# Antibody binding to a surface of L-rhamnose mutarotase

The binder covered a surface of helices, strands and loops on L-rhamnose mutarotase from Mannheimia succiniciproducens. It was an antibody Fv whose heavy chain faced mostly charged residues, while its light chain lay over a strand and neighbouring loops. All structures and outcomes described here are a model's predictions, unverified by experiment.

Target sequence: MIRKGFVMQVNPDCHAEYKKRHDEIFPELVEELKSHGAHHYSIFLDKQRNLLFGYVEIENEQRWNDVAKTAACRKWWAFMRDVMPSNPDNSPVSQELEQVFYLD

Starting binder: VH: QVQLVQSGAEVKKPGASVKVSCKASGYTSTDYIMNWVRQAPRQGLEWMGMIGRYGDITRYAQKFKDRVTMTRDTSTSTVYMELSSLRSEDTAVYYCAREDNTIKGGGAFAYWGQGTLVTVSS VL: DIVMTQTPLSLSVTPGQPASISCRSSESIENIQGNYLLYWYLHKPGQPPQLLIYLASKRFSGVPDRFSGSGSGTDFTLKISRVEAEDVGVYYCMQSFQTLTTFGGGTKVEIK

The two are predicted to dock like this:
Amino acid sequence: MIRKGFVMQVNPDCHAEYKKRHDEIFPELVEELKSHGAHHYSIFLDKQRNLLFGYVEIENEQRWNDVAKTAACRKWWAFMRDVMPSNPDNSPVSQELEQVFYLD
Amino acid sequence: QVQLVQSGAEVKKPGASVKVSCKASGYTSTDYIMNWVRQAPRQGLEWMGMIGRYGDITRYAQKFKDRVTMTRDTSTSTVYMELSSLRSEDTAVYYCAREDNTIKGGGAFAYWGQGTLVTVSS
Amino acid sequence: DIVMTQTPLSLSVTPGQPASISCRSSESIENIQGNYLLYWYLHKPGQPPQLLIYLASKRFSGVPDRFSGSGSGTDFTLKISRVEAEDVGVYYCMQSFQTLTTFGGGTKVEIK
Repeated sequence: MIRKGFVMQVNPDCHAEYKKRHDEIFPELVEELKSHGAHHYSIFLDKQRNLLFGYVEIENEQRWNDVAKTAACRKWWAFMRDVMPSNPDNSPVSQELEQVFYLD
Repeated sequence: QVQLVQSGAEVKKPGASVKVSCKASGYTSTDYIMNWVRQAPRQGLEWMGMIGRYGDITRYAQKFKDRVTMTRDTSTSTVYMELSSLRSEDTAVYYCAREDNTIKGGGAFAYWGQGTLVTVSS
Repeated sequence: DIVMTQTPLSLSVTPGQPASISCRSSESIENIQGNYLLYWYLHKPGQPPQLLIYLASKRFSGVPDRFSGSGSGTDFTLKISRVEAEDVGVYYCMQSFQTLTTFGGGTKVEIK
């Protein structure tokens, strides 16, 4: 398992809407994430700074990167664009984080 | 070619409402948010707010929050900005504005409508 | 709201001479990728605003290379290396951090 940490942003007035949309996540996206080898996917909100901290365990980098090419992920990104800072292709503005500690 | 065509000039009395339209062509209008910016005579540019791709998300500048409503008709590729309880200081040119799809990171208003003059006078 | 303060309010410039316009933000406008969400526009009478510079320092397509942007932190600058008659108008900085957009007050550039 490869462990990935990343940070994204959420619009200041969209904290509740961000959570609501994830509570109602598209079933087809869940299927694509699982079939591409994603596990233990969590997103944490810093309300004060409007930051989202993601953590996911993946089986393979290439399969993880291939999620972005799926229709389900592109539909999800388009749906989420209005609640978070996003690139022109609707992907979230994000930054990968360096793992500096792990305890098994 | 991206084009934003706005409705024509309007003259209104204080206390009335105005609804300005912005019709998009040359791109799929549900792919982008729309912003509204105004300029009163001898004043600077002032952002009024934005409407999301499907019209379910709006964000308004605090100054206009109680008086502005933005709506979207995706079937006609048209966005509307309605300003109520008009005052003489609302006399301005009103612009719709959209981001450029080639700019990474977003936020740049590269495409603008021609502007709509709204005059508020008794 | 993030307040954008421009100086000077106006410039009178001899053709061919440089011009410099400053913009200061009241708060950080740097996103999580380290990009400054700062933009420069030129507004000529009778026309919509024109985008000149995006992300503090990048020229928009078709903008002459005599225009340059720079800055970091909260302090940003637009420079015109040689002012031409077509450069007359009002220049605005704008920030779009966290999708709450605000403009600077504008700087009028004239030929003397």

Numbering is sequential along each chain. At the start, heavy-chain R53 rested on target A78, R81 and D82, and light-chain I32, Q33 and Q98 made that chain's main contacts.

## Trial 1: Heavy-chain K104I and light-chain N31D

Following heavy-chain K104I and light-chain N31D, predicted binding was enhanced, and the pair entered the running best. In CDR-H3, lysine had grazed target P88, whereas isoleucine grazed N87. In CDR-L1, asparagine had brushed target Q9 and V93, and aspartate brushed only Q9. Such faint contacts did not explain the gain, and neither mutation could be credited alone.

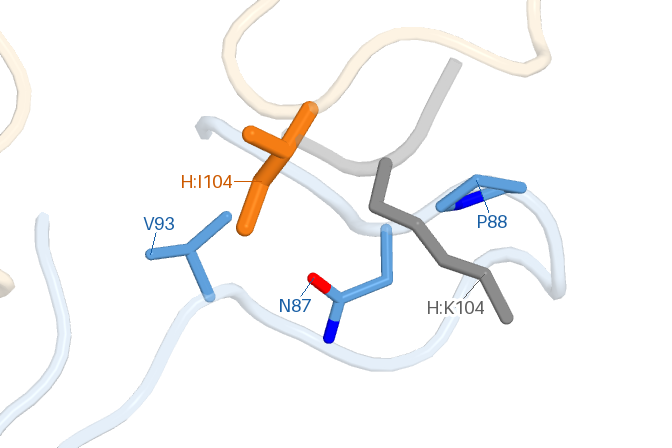
Heavy-chain K104I, with the old side chain in gray, the new one in orange, and target N87, P88 and V93 in blue. These views use one predicted model apiece and draw its polar contacts as dashes; the text counts only contacts that most of the models share.

## Trial 2: Light-chain Q33L

Introducing light-chain Q33L lowered the predicted affinity, so glutamine stayed. This CDR-L1 residue had touched target V93 and hydrogen-bonded to the backbone of S94. Leucine touched target V93 and Q95, but its side chain cannot form hydrogen bonds, which probably accounted for the loss.

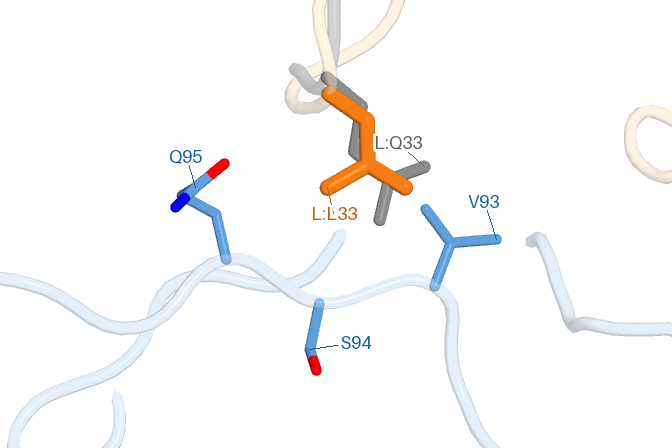
Light-chain Q33L beside target V93, S94 and Q95.

## Trial 3: Light-chain F97P

With light-chain F97P, the binder was expected to bind about as tightly, and the running best stood. In CDR-L3, phenylalanine had only skimmed target Q9, and proline made no lasting contact. Neighbouring light-chain Q98 moved its hydrogen bond from target N50 to Q9. The aromatic ring apparently contributed little.

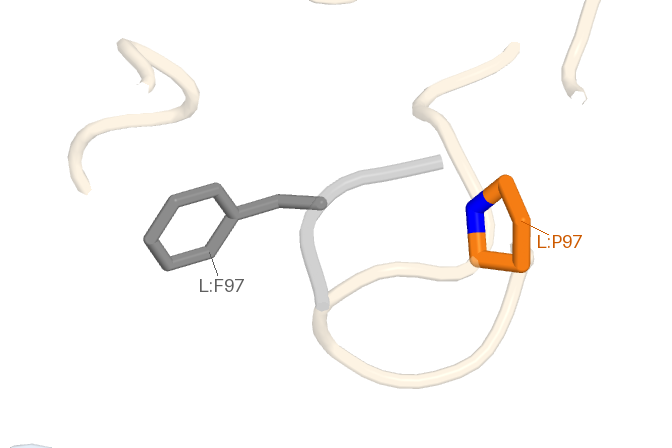
Light-chain F97P, with the old binder laid onto the new pose.

## Trial 4: Light-chain I32R

Predicted binding with light-chain I32R went down sharply, and the mutation was discarded. Isoleucine in CDR-L1 had nestled against target V7, M8, Q9, V93 and S94. The arginine variant could not be placed reliably, so its contacts were unknown. A long, charged side chain plausibly fitted poorly on this largely nonpolar patch.

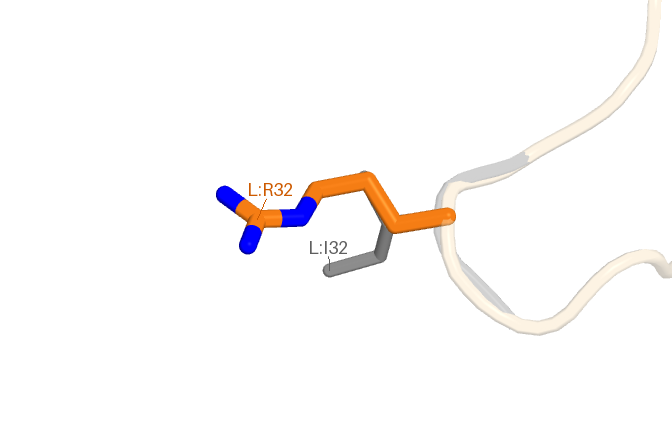
Light-chain I32R, with the old binder superimposed on the new pose.

## Trial 5: Light-chain Q98L

Following light-chain Q98L, computed binding improved, and leucine was carried forward. Glutamine in CDR-L3 had lain against target P12 and N50, hydrogen-bonding to the latter. Leucine gave up that bond but still touched both residues and added target Q9. Nonpolar packing seemed worth more here than a hydrogen bond, which must compete with water.

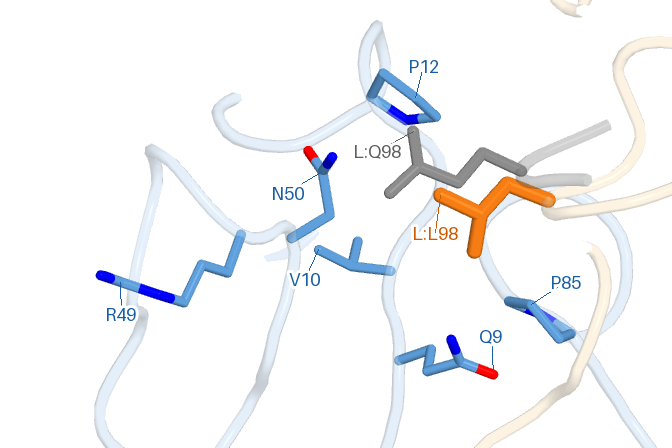
Light-chain Q98L among target Q9, P12, N50 and P85.

## Trial 6: Heavy-chain R59I

Introducing heavy-chain R59I left the modelled affinity about the same, so arginine remained. In CDR-H2, it had touched target N11 and formed a salt bridge with D13. Isoleucine kept only the N11 contact, but heavy-chain K65 now paired with target D13, perhaps compensating.

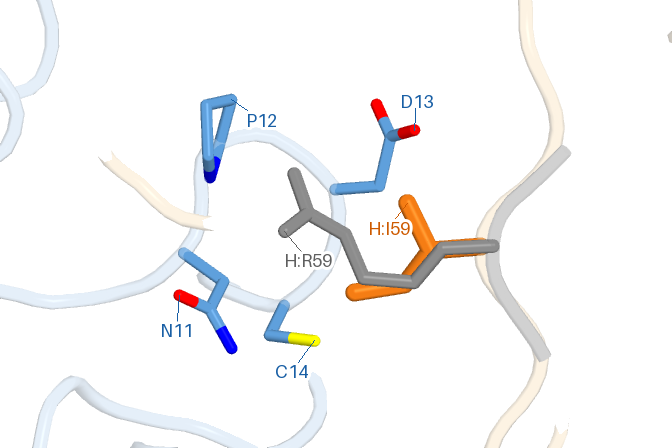
Heavy-chain R59I beside target N11, P12, D13 and C14.

## Trial 7: Heavy-chain I57V and light-chain L98Q

With heavy-chain I57V and light-chain L98Q, the binder was expected to bind less tightly, and neither was kept. The shorter valine in CDR-H2 held target D82 but lost V83. Glutamine regained its hydrogen bond to target N50 and lost the packing against Q9. Reversing trial 5 was a likely cause, although valine's share was not isolated.

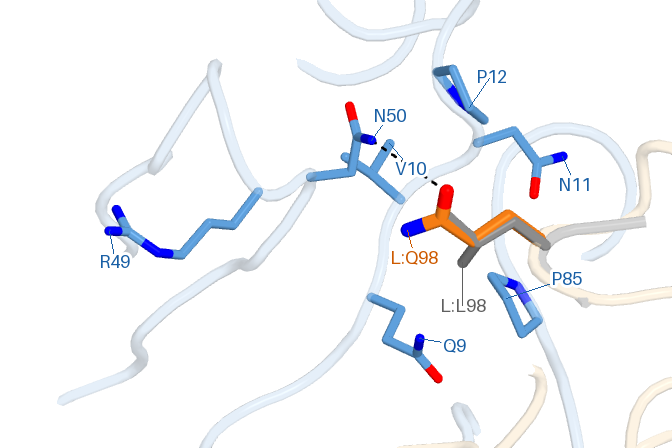
Light-chain L98Q near target Q9, P12 and N50.

## Trial 8: Light-chain L98N

Predicted binding with light-chain L98N went down, so leucine stayed. Asparagine touched target P12 but no longer Q9 or N50, and heavy-chain contacts with target R81 and D82 also thinned. Both amides had now fared worse than leucine, suggesting a preference for a nonpolar side chain.

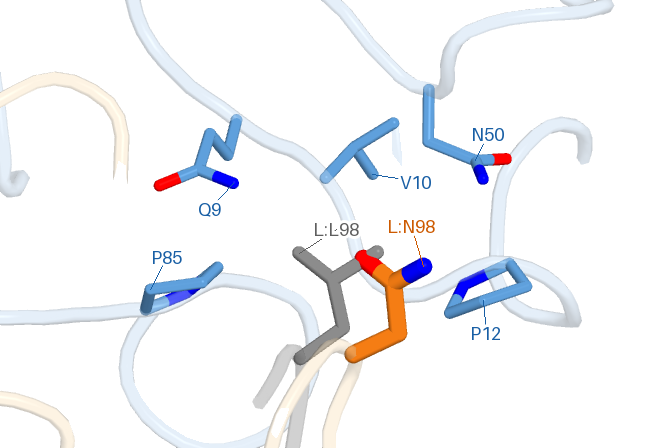
Light-chain L98N near target Q9, P12 and N50.

## Trial 9: Heavy-chain G52N

Following heavy-chain G52N, modelled binding was reduced, and glycine was retained. Glycine in CDR-H2 had scarcely reached target D82, whereas asparagine pressed against it and made a hydrogen bond. However, heavy-chain R53 lost its backbone hydrogen bond to that aspartate, and heavy-chain I57 lost target V83. The added side chain may have displaced its neighbours.

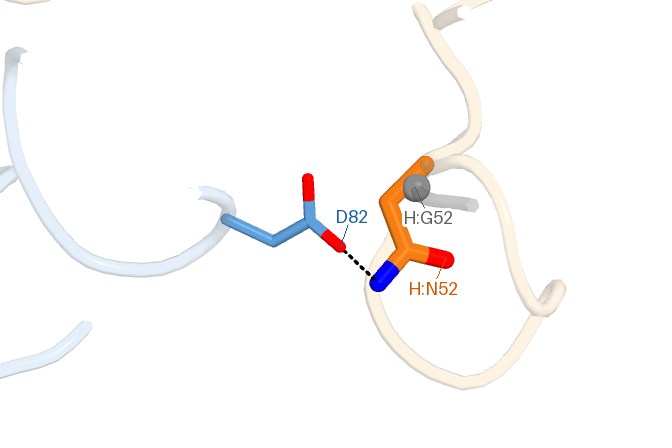
Heavy-chain G52N beside target D82.

## Trial 10: Heavy-chain N101H

Introducing heavy-chain N101H raised the predicted affinity slightly, giving a new running best. Asparagine in CDR-H3 had merely brushed target P88. Histidine lay against target R81, S86 and P88 and hydrogen-bonded to N90 and the backbone of N87. Its larger, polar ring seemed suited to this loop, though the benefit was small.

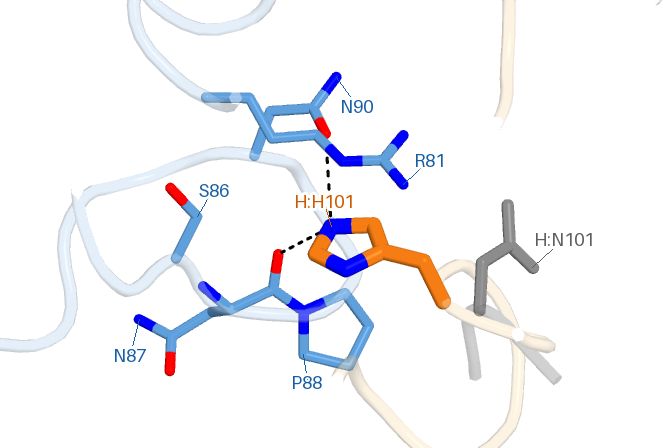
Heavy-chain N101H among target R81, S86, N87, P88 and N90.

## Trial 11: Heavy-chain I57Y

With heavy-chain I57Y, the binder was expected to bind far less tightly, and tyrosine was rejected. Isoleucine had rested on target E17 and V83, while tyrosine met C14 instead. Heavy-chain D31 and R53 also lost contacts with target R81. The ring was probably too bulky for the site and shifted nearby loops.

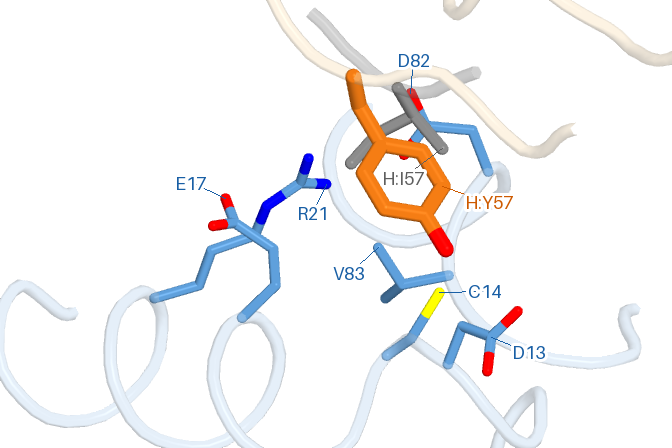
Heavy-chain I57Y near target C14, E17, D82 and V83.

## Trial 12: Heavy-chain H101N with light-chain L98Q and T99S

Computed binding with heavy-chain H101N and light-chain L98Q and T99S went down, leaving the running best unchanged. Asparagine surrendered histidine's hold around target P88. Glutamine lost target Q9, although it hydrogen-bonded to N50 and the backbone of R49. Serine preserved threonine's hydrogen bond to target N11, so the two reversions were the likelier causes.

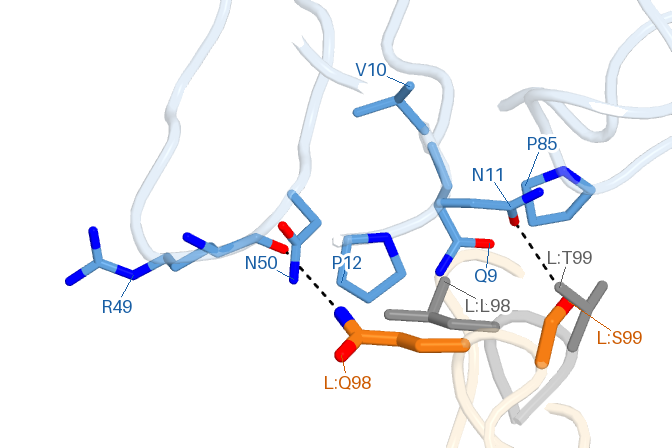
Light-chain L98Q and T99S near target Q9, N11, P12, R49 and N50.

## Trial 13: Heavy-chain I33R and I57V with light-chain N35R

Following heavy-chain I33R and I57V and light-chain N35R, predicted binding was enhanced, and all three were carried forward. In CDR-H1, isoleucine had only grazed target R81 and D82. Arginine formed a salt bridge with target D82 and a hydrogen bond to the backbone of R81, despite approaching that residue's positive charge. Heavy-chain R53 meanwhile lost its own salt bridge to target D82.

Valine touched target D82 in place of E17 and V83. In CDR-L1, arginine skimmed target N87 and V93 where asparagine had made no stable contact. The new salt bridge was a plausible source of the gain, but no mutation was tested alone.

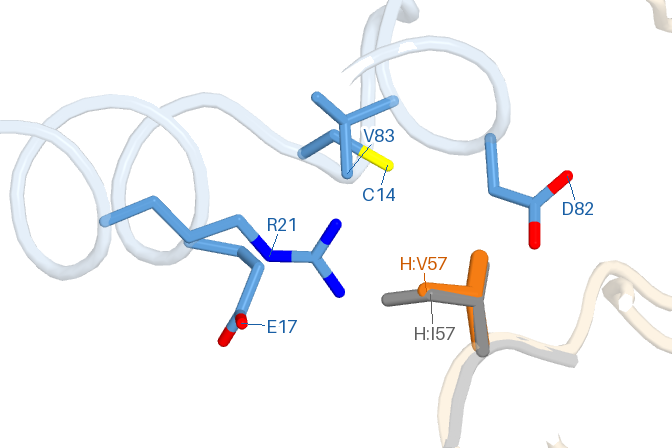
Heavy-chain I57V near target E17, R21, D82 and V83.

## Trial 14: Heavy-chain R53E

Introducing heavy-chain R53E greatly lowered the predicted affinity, so arginine stayed. This CDR-H2 residue had spanned target A78, R81 and D82, with hydrogen bonds to the A78 backbone and from its own backbone to D82. Glutamate gained a salt bridge with target R81 but put negative charge beside D82, which also lost its pairing with heavy-chain R33. Disruption around that aspartate probably outweighed the new attraction.

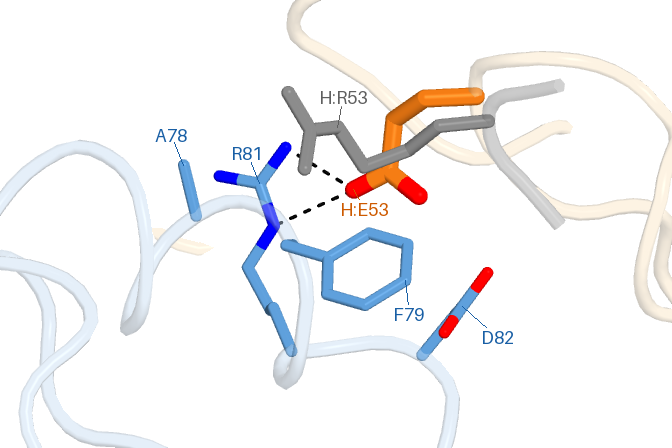
Heavy-chain R53E beside target A78, F79, R81 and D82.

## Trial 15: Heavy-chain H101N and G105S

With heavy-chain H101N and G105S, the binder was expected to bind less tightly, and both were dropped. Histidine had leaned on target R81 and hydrogen-bonded to it, whereas asparagine hardly reached R81 or P88. Serine added hydrogen bonds to the backbone of target S86, which glycine had only brushed. Losing histidine may have mattered, but the two CDR-H3 effects could not be separated.

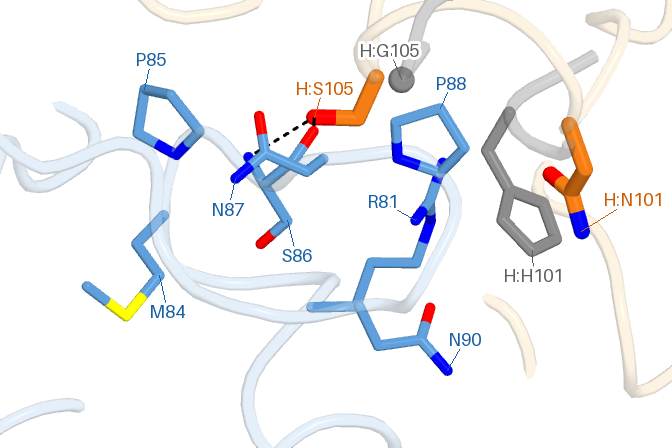
Heavy-chain H101N and G105S near target R81, S86, N87 and P88.

## Trial 16: Heavy-chain Y32H

Predicted binding with heavy-chain Y32H went up slightly, and the mutation joined the running best. Either ring in CDR-H1 made only glancing contact with target R81. The gain may have been indirect, since heavy-chain H101 acquired hydrogen bonds to target N90 and the backbones of N87 and P88.

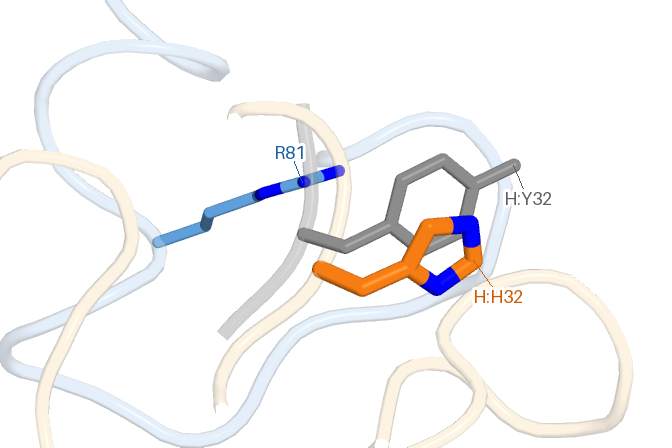
Heavy-chain Y32H beside target R81.

## Trial 17: Heavy-chain E99D

Following heavy-chain E99D, computed binding was essentially unaltered, and glutamate remained. This CDR-H3 residue had paired with target R81 in the starting design, but by now neither it nor aspartate made a persistent contact, which may explain the indifference.

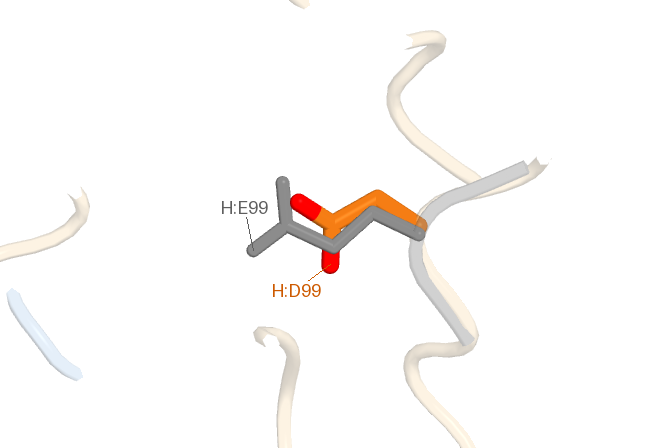
Heavy-chain E99D in close-up.

## The final design

The overall best design came from trial 16: VH: QVQLVQSGAEVKKPGASVKVSCKASGYTSTDHRMNWVRQAPRQGLEWMGMIGRYGDVTRYAQKFKDRVTMTRDTSTSTVYMELSSLRSEDTAVYYCAREDHTIIGGGAFAYWGQGTLVTVSS VL: DIVMTQTPLSLSVTPGQPASISCRSSESIEDIQGRYLLYWYLHKPGQPPQLLIYLASKRFSGVPDRFSGSGSGTDFTLKISRVEAEDVGVYYCMQSFLTLTTFGGGTKVEIK

It carried heavy-chain Y32H, I33R, I57V, N101H and K104I, and light-chain N31D, N35R and Q98L. It was predicted to bind far better than the starting design, with moderate confidence in the modelled interface.

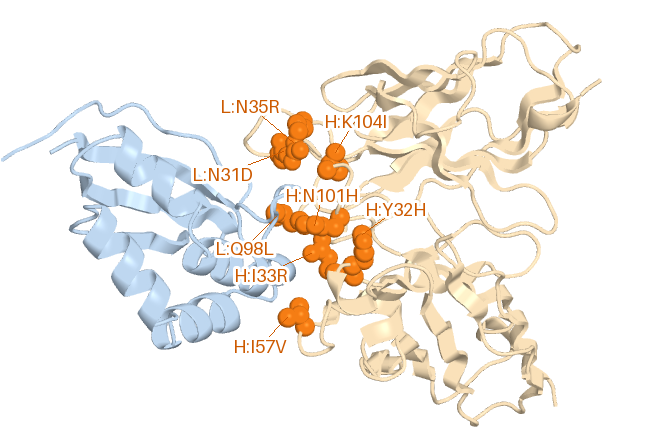
The final complex, with the target in pale blue, the binder in pale orange and the mutated side chains as orange spheres.

## What this target wants from a binder

On the light chain, the predictions favored aliphatic side chains at two sites: I32 against target V7 to Q9 and V93, and L98 against target Q9, P12 and N50. Light-chain position 33 did better with glutamine, which could hydrogen-bond to the backbone of target S94.

On the heavy chain, they favored arginine at 53 beside target D82, glycine at 52, and a compact aliphatic residue at 57. Heavy-chain R33 also engaged that aspartate, though it arrived with other mutations. Histidine at heavy-chain 101 was slightly preferred against the target loop from N87 to N90.

The predictions argued most strongly against arginine at light-chain 32, glutamate at heavy-chain 53 and tyrosine at heavy-chain 57. They also disfavored amides at light-chain 98 and asparagine at heavy-chain 52, where even an added hydrogen bond did not appear to repay the contacts lost.